# Substitutions in a nanobody directed at a glutaredoxin-like protein

The target is a YruB-family glutaredoxin-like protein from Bacillota, possibly one domain of it: MVKVYSMPDCPWCKKAKAYLNTKGIDYIDINVEKDIAGRKELLEISKEQNIPTININGNIIVGFDKDKIDEYLNL

The starting binder is a nanobody (VHH): QVQLVESGGGLVQAGGSLRLSCAASGFTRPILFMAWYRQAPGKEREWVAAIVTADGSTKYADSVKGRFTISRDNAKNTVYLQMNSLKPEDTAVYYCYVLSGGPYWGQGTQVTVSA

Folding the sequences together gives this model.
């Protein structure tokens, strides 16, 4: 299970999603600007309220950190 | 122009209380989160508390639970941090943080807790 907390016009969010697409990883895109439940999820899972935030099977990555994405997805 | 105006810092004796305020103005995108961070001398900046502006959901760092309360004035986009039972370890520069289209930081206000 992979979730990406993002906004559509966020450049680093676009980069993170493009990277996941390139690797063929399915993910749920949560637009925190429109999705209040998604904001509450972000508050619960992270000590930082910034985007992108990526949840990979309970492992939380704040920002686009390719090395951590690769690690948590065994890439 | 986006502005974050912080106030309420100062010098207080251990066991005392302070109330910090941060007034946010000039934002054209929805304010998604308001939060407080702090940075003590020689330490990394740490998160203290956050509030989801849409519904008032809050979360606190373990080190401040039960002593600090984050709240906001729905009408004025002002966030508060009520700090009770203050300890010397709470001494730090406290920063207001807003997520709205991107991250924004206040200038910081000094809180000093004397033994």
């Amino acid at each position: 299970m992979v979730k990406v907390y993002s906004m559509p016009d966020c450049p680093w969010c676009k980069k993170a999603k493009a990277y996941l697409n390139t690797k063929g990883i399915d993910y749920i895109d949560i637009n925190v600007e429109k999705d209040i439940a998604g904001r509450k999820e972000l508050l619960e899972i992270s000590k930082e309220q910034n985007i992108p935030t990526i949840n990979i099977n309970g492992n939380i990555i704040v920002g686009f950190d390719k090395d951590k994405i690769d690690e948590y997805l065994n890439l | 122009q986006v502005q974050l105006v912080e106030s309420g810092g100062g010098l207080v004796q251990a066991g005392g209380s302070l109330r910090l305020s941060c007034a946010a103005s000039g934002f054209t995108r929805p304010i998604l989160f308001m939060a407080w961070y702090r940075q003590a001398p020689g330490k990394e900046r740490e998160w203290v508390a956050a509030i989801v502006t849409a519904d008032g959901s809050t979360k606190y760092a373990d080190s401040v639970k039960g002593r600090f309360t984050i709240s906001r004035d729905n009408a004025k986009n002002t966030v508060y941090l009520q700090m009770n039972s203050l300890k010397p370890e709470d001494t730090a520069v406290y920063y207001c943080y807003v997520l709205s289209g991107g991250p924004y930081w206040g200038q910081g206000t000094q809180v000093t807790v004397s033994a």

Residues are numbered sequentially along each chain, not by an antibody scheme. All structures and changes in binding described here are computed predictions rather than measurements.

The site on the target includes a helix bearing Ile36, Arg39, Lys40, Leu42, Leu43 and Glu44. Loops supply Met7, Asp9, Val32 and Glu33, together with residues from Ser46 to Ile51. The surface thus mixes exposed hydrocarbon with charges of both signs.

In the starting model, the binder's first complementarity-determining region (CDR1) reaches from target Asp9 to the helix, CDR2 lies along the helix, and CDR3 meets target Gln49. Each step modifies the best design so far, called the parent.

## Step 1: Tyr97His and Gly101Val

The binder is modified through Tyr97His and Gly101Val, and its predicted affinity falls. In CDR3, Tyr97 rests against target Gln49 and hydrogen-bonds to its backbone, whereas the shorter histidine hardly reaches it. Val101 adds contact with target Asp9 and Cys10. Elsewhere, binder Leu99 meets target Ile51, and binder Leu32 leaves target Glu33. The lost hydrogen bond may outweigh the new packing, although the two substitutions cannot be judged separately. Neither is kept.

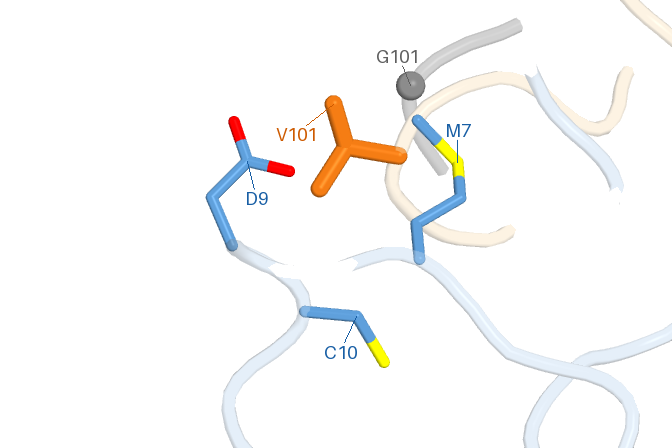
Gly101Val is shown with the old residue in gray, the new side chain in orange, and target Met7, Asp9 and Cys10 in blue. These views use one predicted model apiece and draw its polar contacts as dashes; only those that persist from model to model count as bonds in the text.

## Step 2: Gly102Glu

The Gly102Glu variant gives a predicted loss of affinity. Gly102, in CDR3, has no stable contact with the target, yet the variant cannot be placed reliably on the site. Contacts do not explain this result; the loop may need the backbone freedom of glycine. The parent stands.

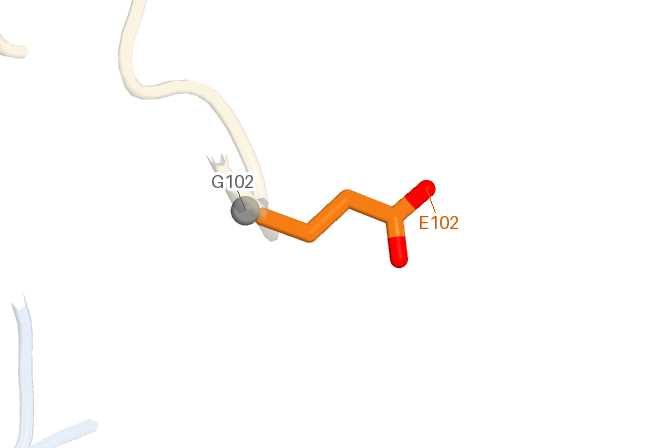
Gly102Glu is shown with no target residue near enough to be drawn.

## Step 3: Thr58His

In the presence of Thr58His, modelled binding appears enhanced. Threonine at this CDR2 position only grazes target Leu43, and histidine does the same, so the contacts offer no reason for the gain. His58 is carried forward in the new parent.

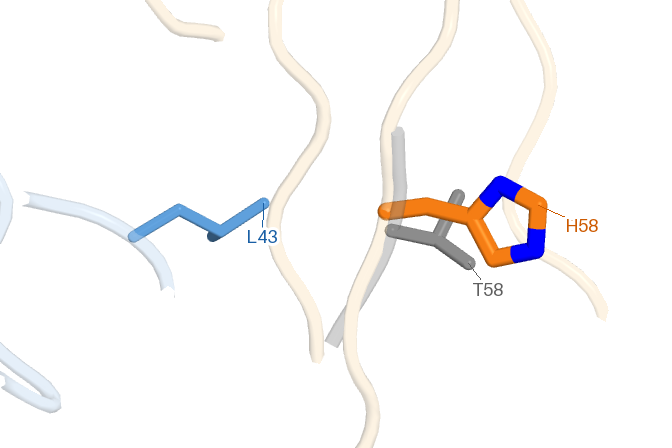
Thr58His is shown beside target Leu43.

## Step 4: Leu32Glu

Carrying Leu32Glu, the binder is predicted to be much weaker than its parent. Leu32 of CDR1 nestles among target Met7, Val32, Glu33 and Arg39, while the variant has no dependable bound structure. Burying a carboxylate means stripping away its water, which is probably costly beside hydrophobic side chains and another acid. Leucine stays.

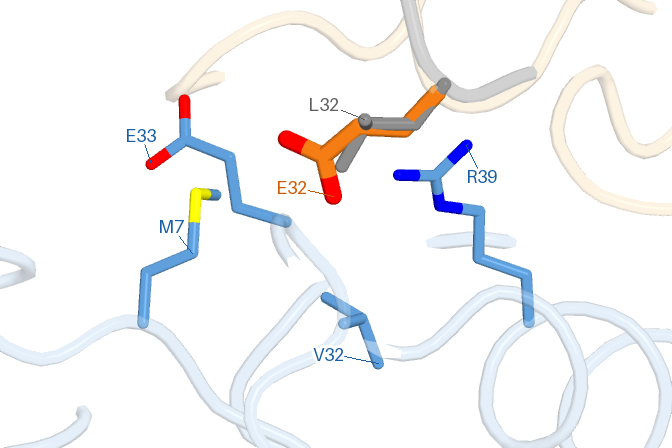
Leu32Glu is overlaid on the parent's pose, among target Met7, Val32, Glu33 and Arg39.

## Step 5: Val52Thr

With Val52Thr, the binder is expected to grip the target far less well. Val52 of CDR2 lies against target Arg39 and Leu43, and with threonine the binding arrangement becomes uncertain. The two side chains have nearly the same shape, but threonine carries a hydroxyl in place of a methyl group. This suggests that the helix needs a nonpolar partner here, and valine is retained.

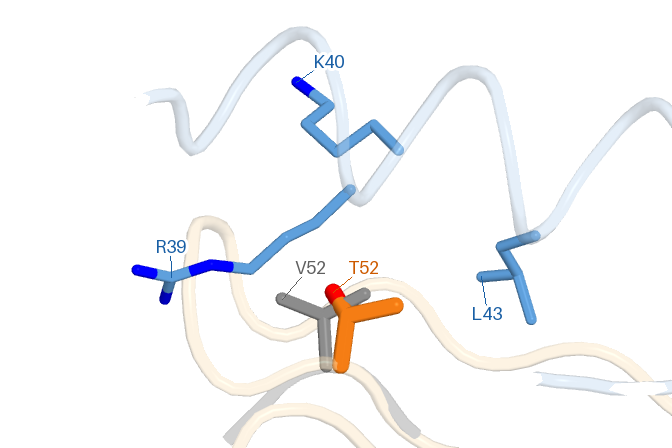
Val52Thr is overlaid on the parent's pose, facing target Arg39, Lys40 and Leu43.

## Step 6: Leu32Phe and Ala50Asn

Leu32Phe and Ala50Asn together alter the binder, and its computed affinity falls sharply. In the parent, Leu32 covers the patch around target Met7 and Val32, and Ala50 of CDR2 touches target Gln49. No trustworthy complex emerges for the variant. The rigid ring may fit poorly, or asparagine may crowd a space suited to a methyl group. Both are discarded.

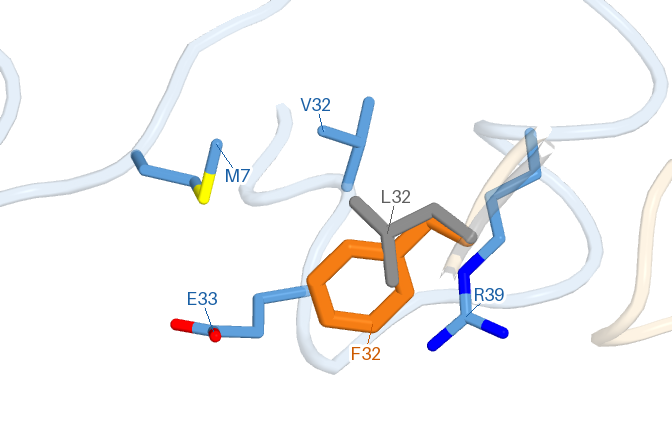
Leu32Phe is superimposed on the parent's pose, with target Met7, Val32, Glu33 and Arg39.

## Step 7: Leu32Arg and Tyr97Leu

The variant with Leu32Arg and Tyr97Leu shows a large predicted loss of affinity, and its position on the target is unresolved. Arginine would bring a positive charge into leucine's partly hydrophobic site, next to target Arg39. Leucine at binder position 97 has no side-chain group to replace tyrosine's hydrogen bond to target Gln49. Either could account for the loss, and the parent is unchanged.

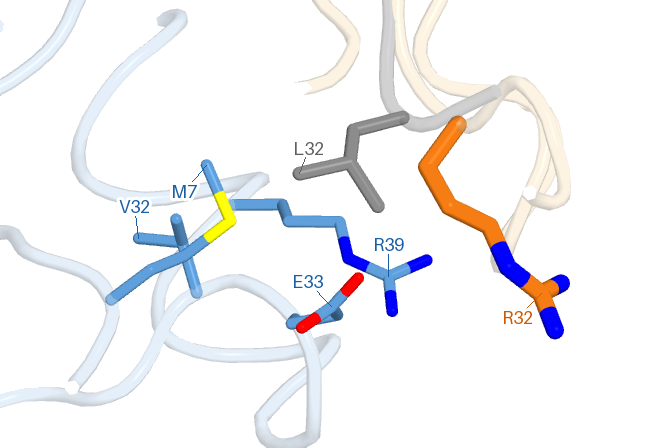
Leu32Arg is laid onto the parent's pose, among target Met7, Val32, Glu33 and Arg39.

## Step 8: Phe33Gln and Gly101His

When Phe33Gln and Gly101His are present, predicted binding is greatly diminished. Phe33 of CDR1 spans target Arg39, Leu42 and Gln49, linking helix and loop, while binder Gly101 merely brushes target Met7. The variant settles into no convincing complex. Loss of the broad aromatic surface is a plausible cause, though histidine may contribute. The pair is dropped.

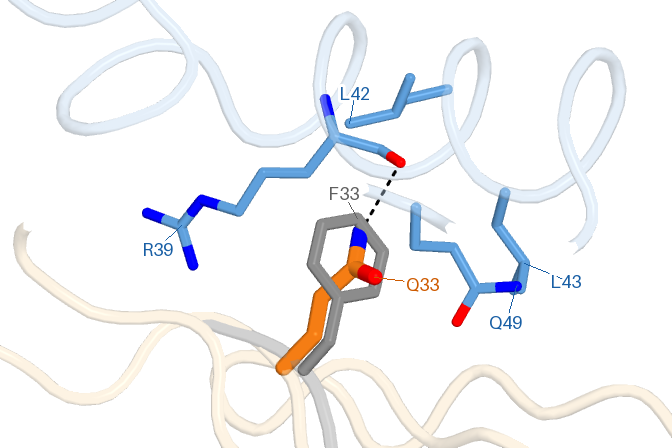
Phe33Gln is shown with target Arg39, Leu42, Leu43 and Gln49.

## Step 9: Arg29Phe and Leu32Phe

Bearing Arg29Phe and Leu32Phe, the nanobody is modelled as a far weaker binder than the parent. Arg29 of CDR1 forms salt bridges with target Asp9 and Glu33, which phenylalanine cannot do. The second substitution changes the side chain facing target Met7 and Val32. With no reliable structure for the variant and two changes at once, their shares of the loss are unknown. Neither is carried forward.

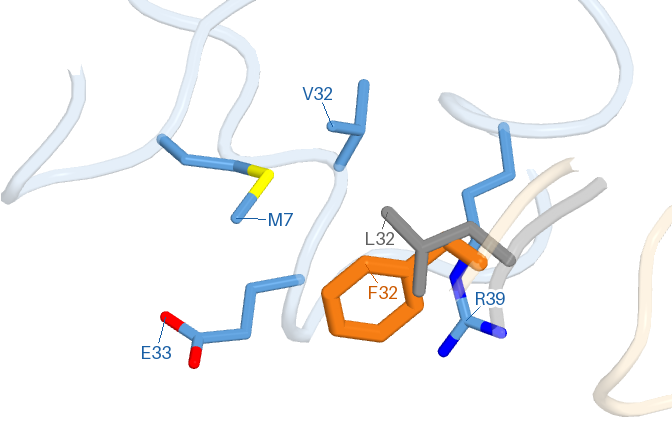
Leu32Phe is shown with target Met7, Val32, Glu33 and Arg39.

## Step 10: Arg29Tyr

With Arg29Tyr alone, the binder's predicted grip is far worse, and its placement becomes doubtful. Tyrosine can donate a hydrogen bond, but it has no positive charge to offer target Asp9 and Glu33. This isolated substitution suggests that the salt bridges anchor CDR1, and their removal could be enough to explain the preceding step. Arginine remains.

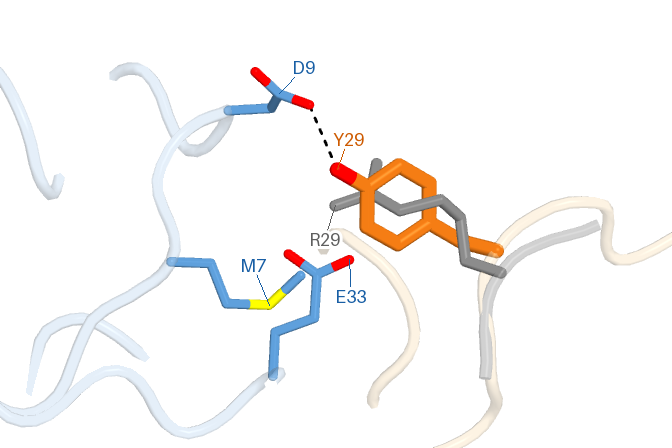
Arg29Tyr is shown near target Met7, Asp9 and Glu33.

## Step 11: Arg29Lys and Ala54Ser

The binder is changed through Arg29Lys and Ala54Ser, and its predicted affinity drops steeply. Lysine keeps the salt bridge to target Asp9 but loses that to Glu33. In CDR2, alanine's packing against target Ile36 gives way to serine's faint contact with target Ile36 and Arg39, and binder Val52 also loses its hold on Arg39. Arginine's broad guanidinium group may join two acids better than lysine's single amine, although serine could share the blame. The parent is retained.

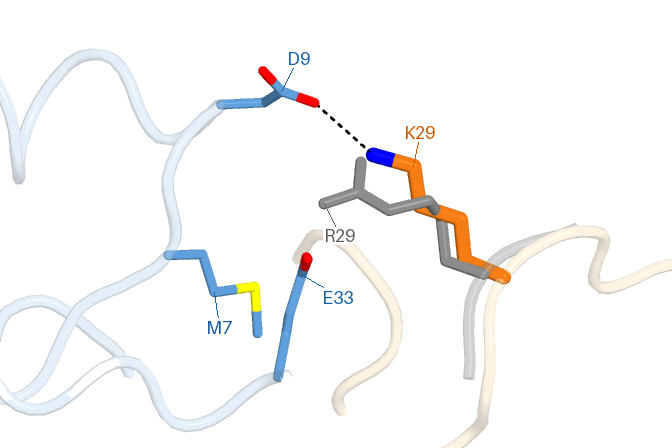
Arg29Lys is shown near target Met7, Asp9 and Glu33.

## Step 12: Val52Ile and Leu99Ile

Combining Val52Ile and Leu99Ile leads to a large computed loss of affinity. Ile52 keeps valine's contacts and adds target Lys40. In CDR3, Leu99 only skims target Gln49 and Asn50, whereas Ile99 presses against target Met7 and Gln49. However, binder Ala54 leaves target Ile36, and binder Tyr97 exchanges its packing and backbone bond at target Gln49 for a hydrogen bond to Asn50. Even conservative substitutions can apparently gain contact at their neighbours' expense. Both are set aside.

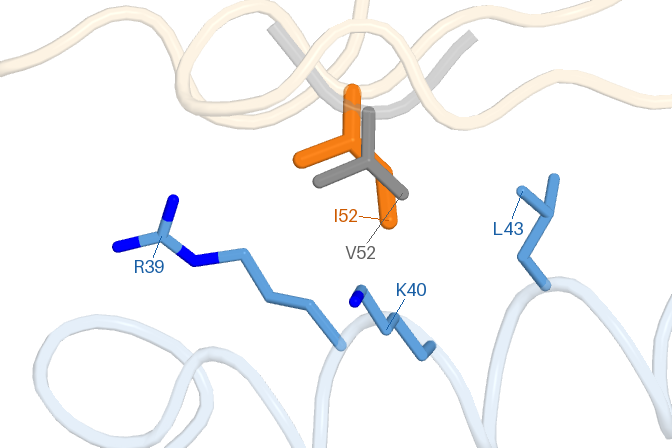
Val52Ile is shown against target Arg39, Lys40 and Leu43.

## Step 13: Ala35Asn and Lys59Trp

In the presence of Ala35Asn and Lys59Trp, modelled binding appears much diminished. Ala35 of CDR1 lies just within reach of target Gln49. Lys59 of CDR2 runs along target Leu43 and hydrogen-bonds to the backbone of Glu44. The variant has no well-defined bound position. A rigid indole probably cannot reproduce lysine's flexible reach, though crowding by asparagine is also possible. Neither is adopted.

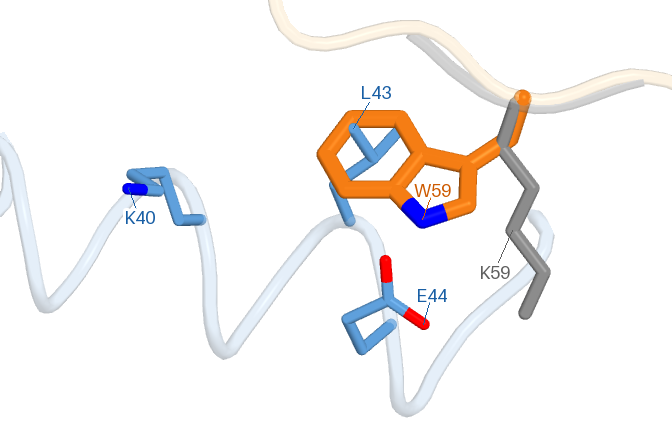
Lys59Trp is overlaid on the parent's pose, beside target Lys40, Leu43 and Glu44.

## Step 14: Asp55Glu and Tyr97Arg

Carrying Asp55Glu and Tyr97Arg, the binder is predicted to be stronger than its parent. In CDR2, Asp55 forms a salt bridge with target Lys40, while the longer glutamate instead leans on target Ile36. Arg97 preserves the hydrogen bond to the backbone of target Gln49 and adds one to Asn50. Binder Arg29 gains a bond to the backbone of target Pro8, while binder Leu32 and Ala50 lose their packing against target Met7 and Gln49, respectively.

A long hydrogen-bond donor at position 97 may suit this target loop, which would fit the earlier results with histidine and leucine. Neither substitution is tested alone, however, and both pass into the new parent.

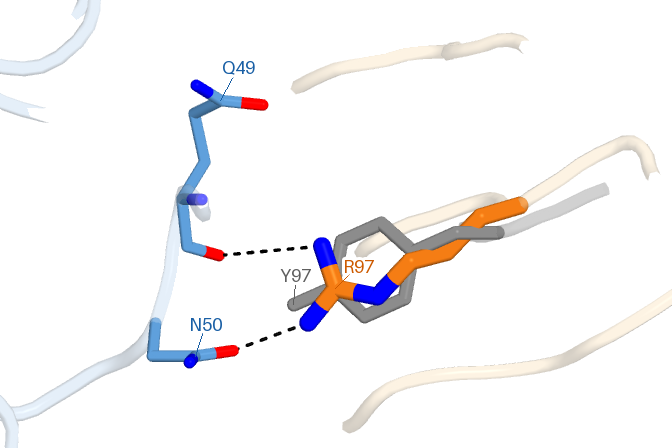
Tyr97Arg is shown with target Gln49 and Asn50.

## Step 15: Gly101Phe

With Gly101Phe, the binder is expected to hold the target less well. Glycine scarcely meets target Met7 and Glu33, whereas the ring covers target Met7, Asp9 and Cys10. Binder Arg29 trades its bond to target Pro8 for a salt bridge with Asp9, binder Glu55 reaches target Lys40, and binder Leu32 leaves target Glu33. That last loss also accompanies Gly101Val, suggesting that bulk here disturbs the seating of CDR1. Glycine stays.

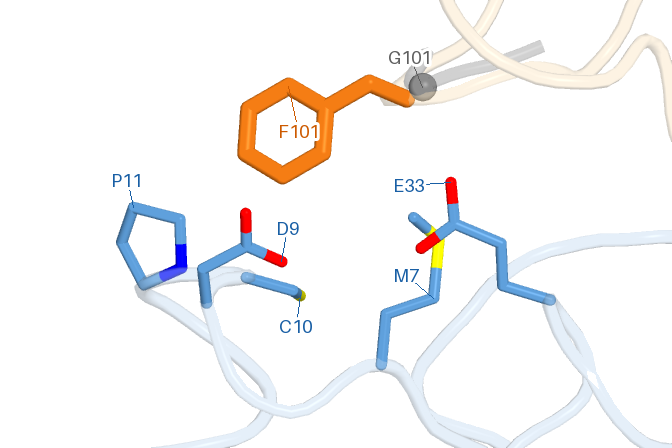
Gly101Phe is shown with target Met7, Asp9, Cys10, Pro11 and Glu33.

## Step 16: Leu32Trp and Thr53Phe

The binder is modified through Leu32Trp and Thr53Phe, and its predicted affinity rises. Trp32 keeps leucine's contacts with target Val32, Glu33 and Arg39 and extends to Met7 and Ile51. Position 53, in CDR2, makes no lasting contact before or after. Binder Arg29 pairs with target Asp9 in place of Pro8, and binder Val52 and Glu55 both settle against target Lys40. Binder Ala54 and Arg97 lose target Ile36 and Asn50, respectively.

The indole plausibly fills the hydrophobic patch more completely, but an indirect effect of Phe53 cannot be excluded. Both substitutions enter the parent.

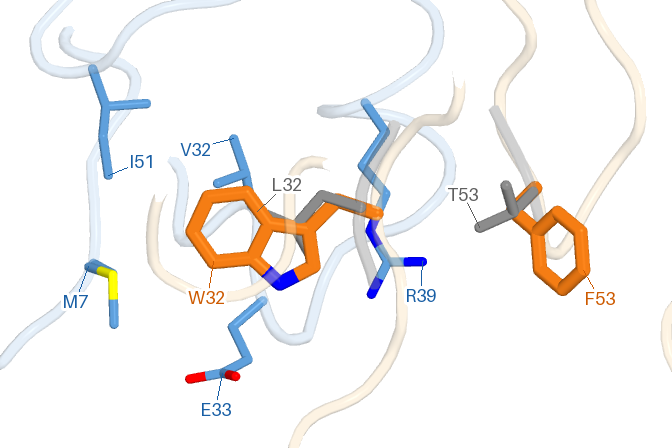
Leu32Trp and Thr53Phe are shown with target Met7, Val32, Glu33, Arg39 and Ile51.

## Step 17: Glu55Trp and Ser57Asn

The variant with Glu55Trp and Ser57Asn gives a large predicted loss of affinity. In this parent, Glu55 lies against target Ile36 and Lys40 and forms a salt bridge with the lysine, while its CDR2 neighbour Ser57 lightly touches target Lys40 and Leu43. The variant cannot be positioned with confidence. Replacing the acid with a bulky neutral ring is a likely cause, though asparagine may also matter. Neither is kept.

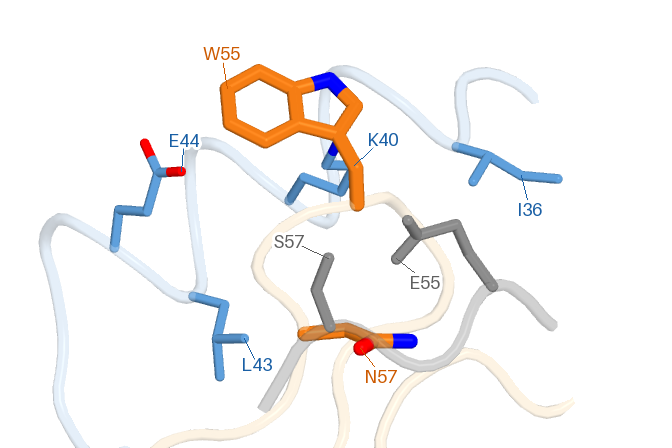
Glu55Trp and Ser57Asn are laid onto the parent's pose, beside target Ile36, Lys40, Leu43 and Glu44.

## The design with Leu32Trp, Thr53Phe, Asp55Glu, Thr58His and Tyr97Arg

The best design overall comes from step 16. Its interface is modelled with confidence, and it is predicted to bind far better than the starting nanobody.

Its sequence is: QVQLVESGGGLVQAGGSLRLSCAASGFTRPIWFMAWYRQAPGKEREWVAAIVFAEGSHKYADSVKGRFTISRDNAKNTVYLQMNSLKPEDTAVYYCRVLSGGPYWGQGTQVTVSA

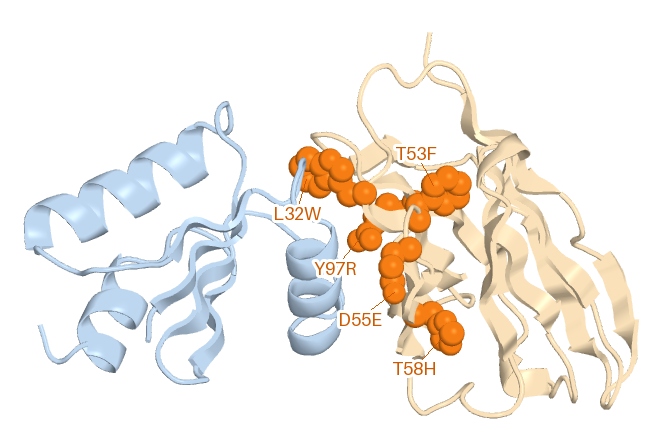
The final complex is shown with the target in pale blue, the binder in pale orange, and the side chains that differ from the start as orange spheres.

## What this target wants from a binder

In CDR1, the predictions favor Arg29 to bridge target Asp9 and Glu33, a large hydrophobic residue at position 32 over target Met7, Val32 and Ile51, and Phe33 between the target's helix and Gln49. Tryptophan fares best at position 32, though only tested alongside Phe53.

Along the helix, they favor compact, nonpolar Val52, an acid at binder position 55 facing target Lys40, and Lys59 reaching the backbone of target Leu43 and Glu44. At binder position 97, they favor a long hydrogen-bond donor; in the final model, arginine bonds to target Gln49 and the backbone of Glu48. Binder His58 helps for reasons the contacts do not reveal.

The predictions argue against replacing binder Arg29, putting a charge at position 32 or a hydroxyl at 52, and adding side chains at the CDR3 glycines 101 and 102. They also caution against treating added contact as progress, since several variants that touch more of the target at one position lose interactions elsewhere and fare worse.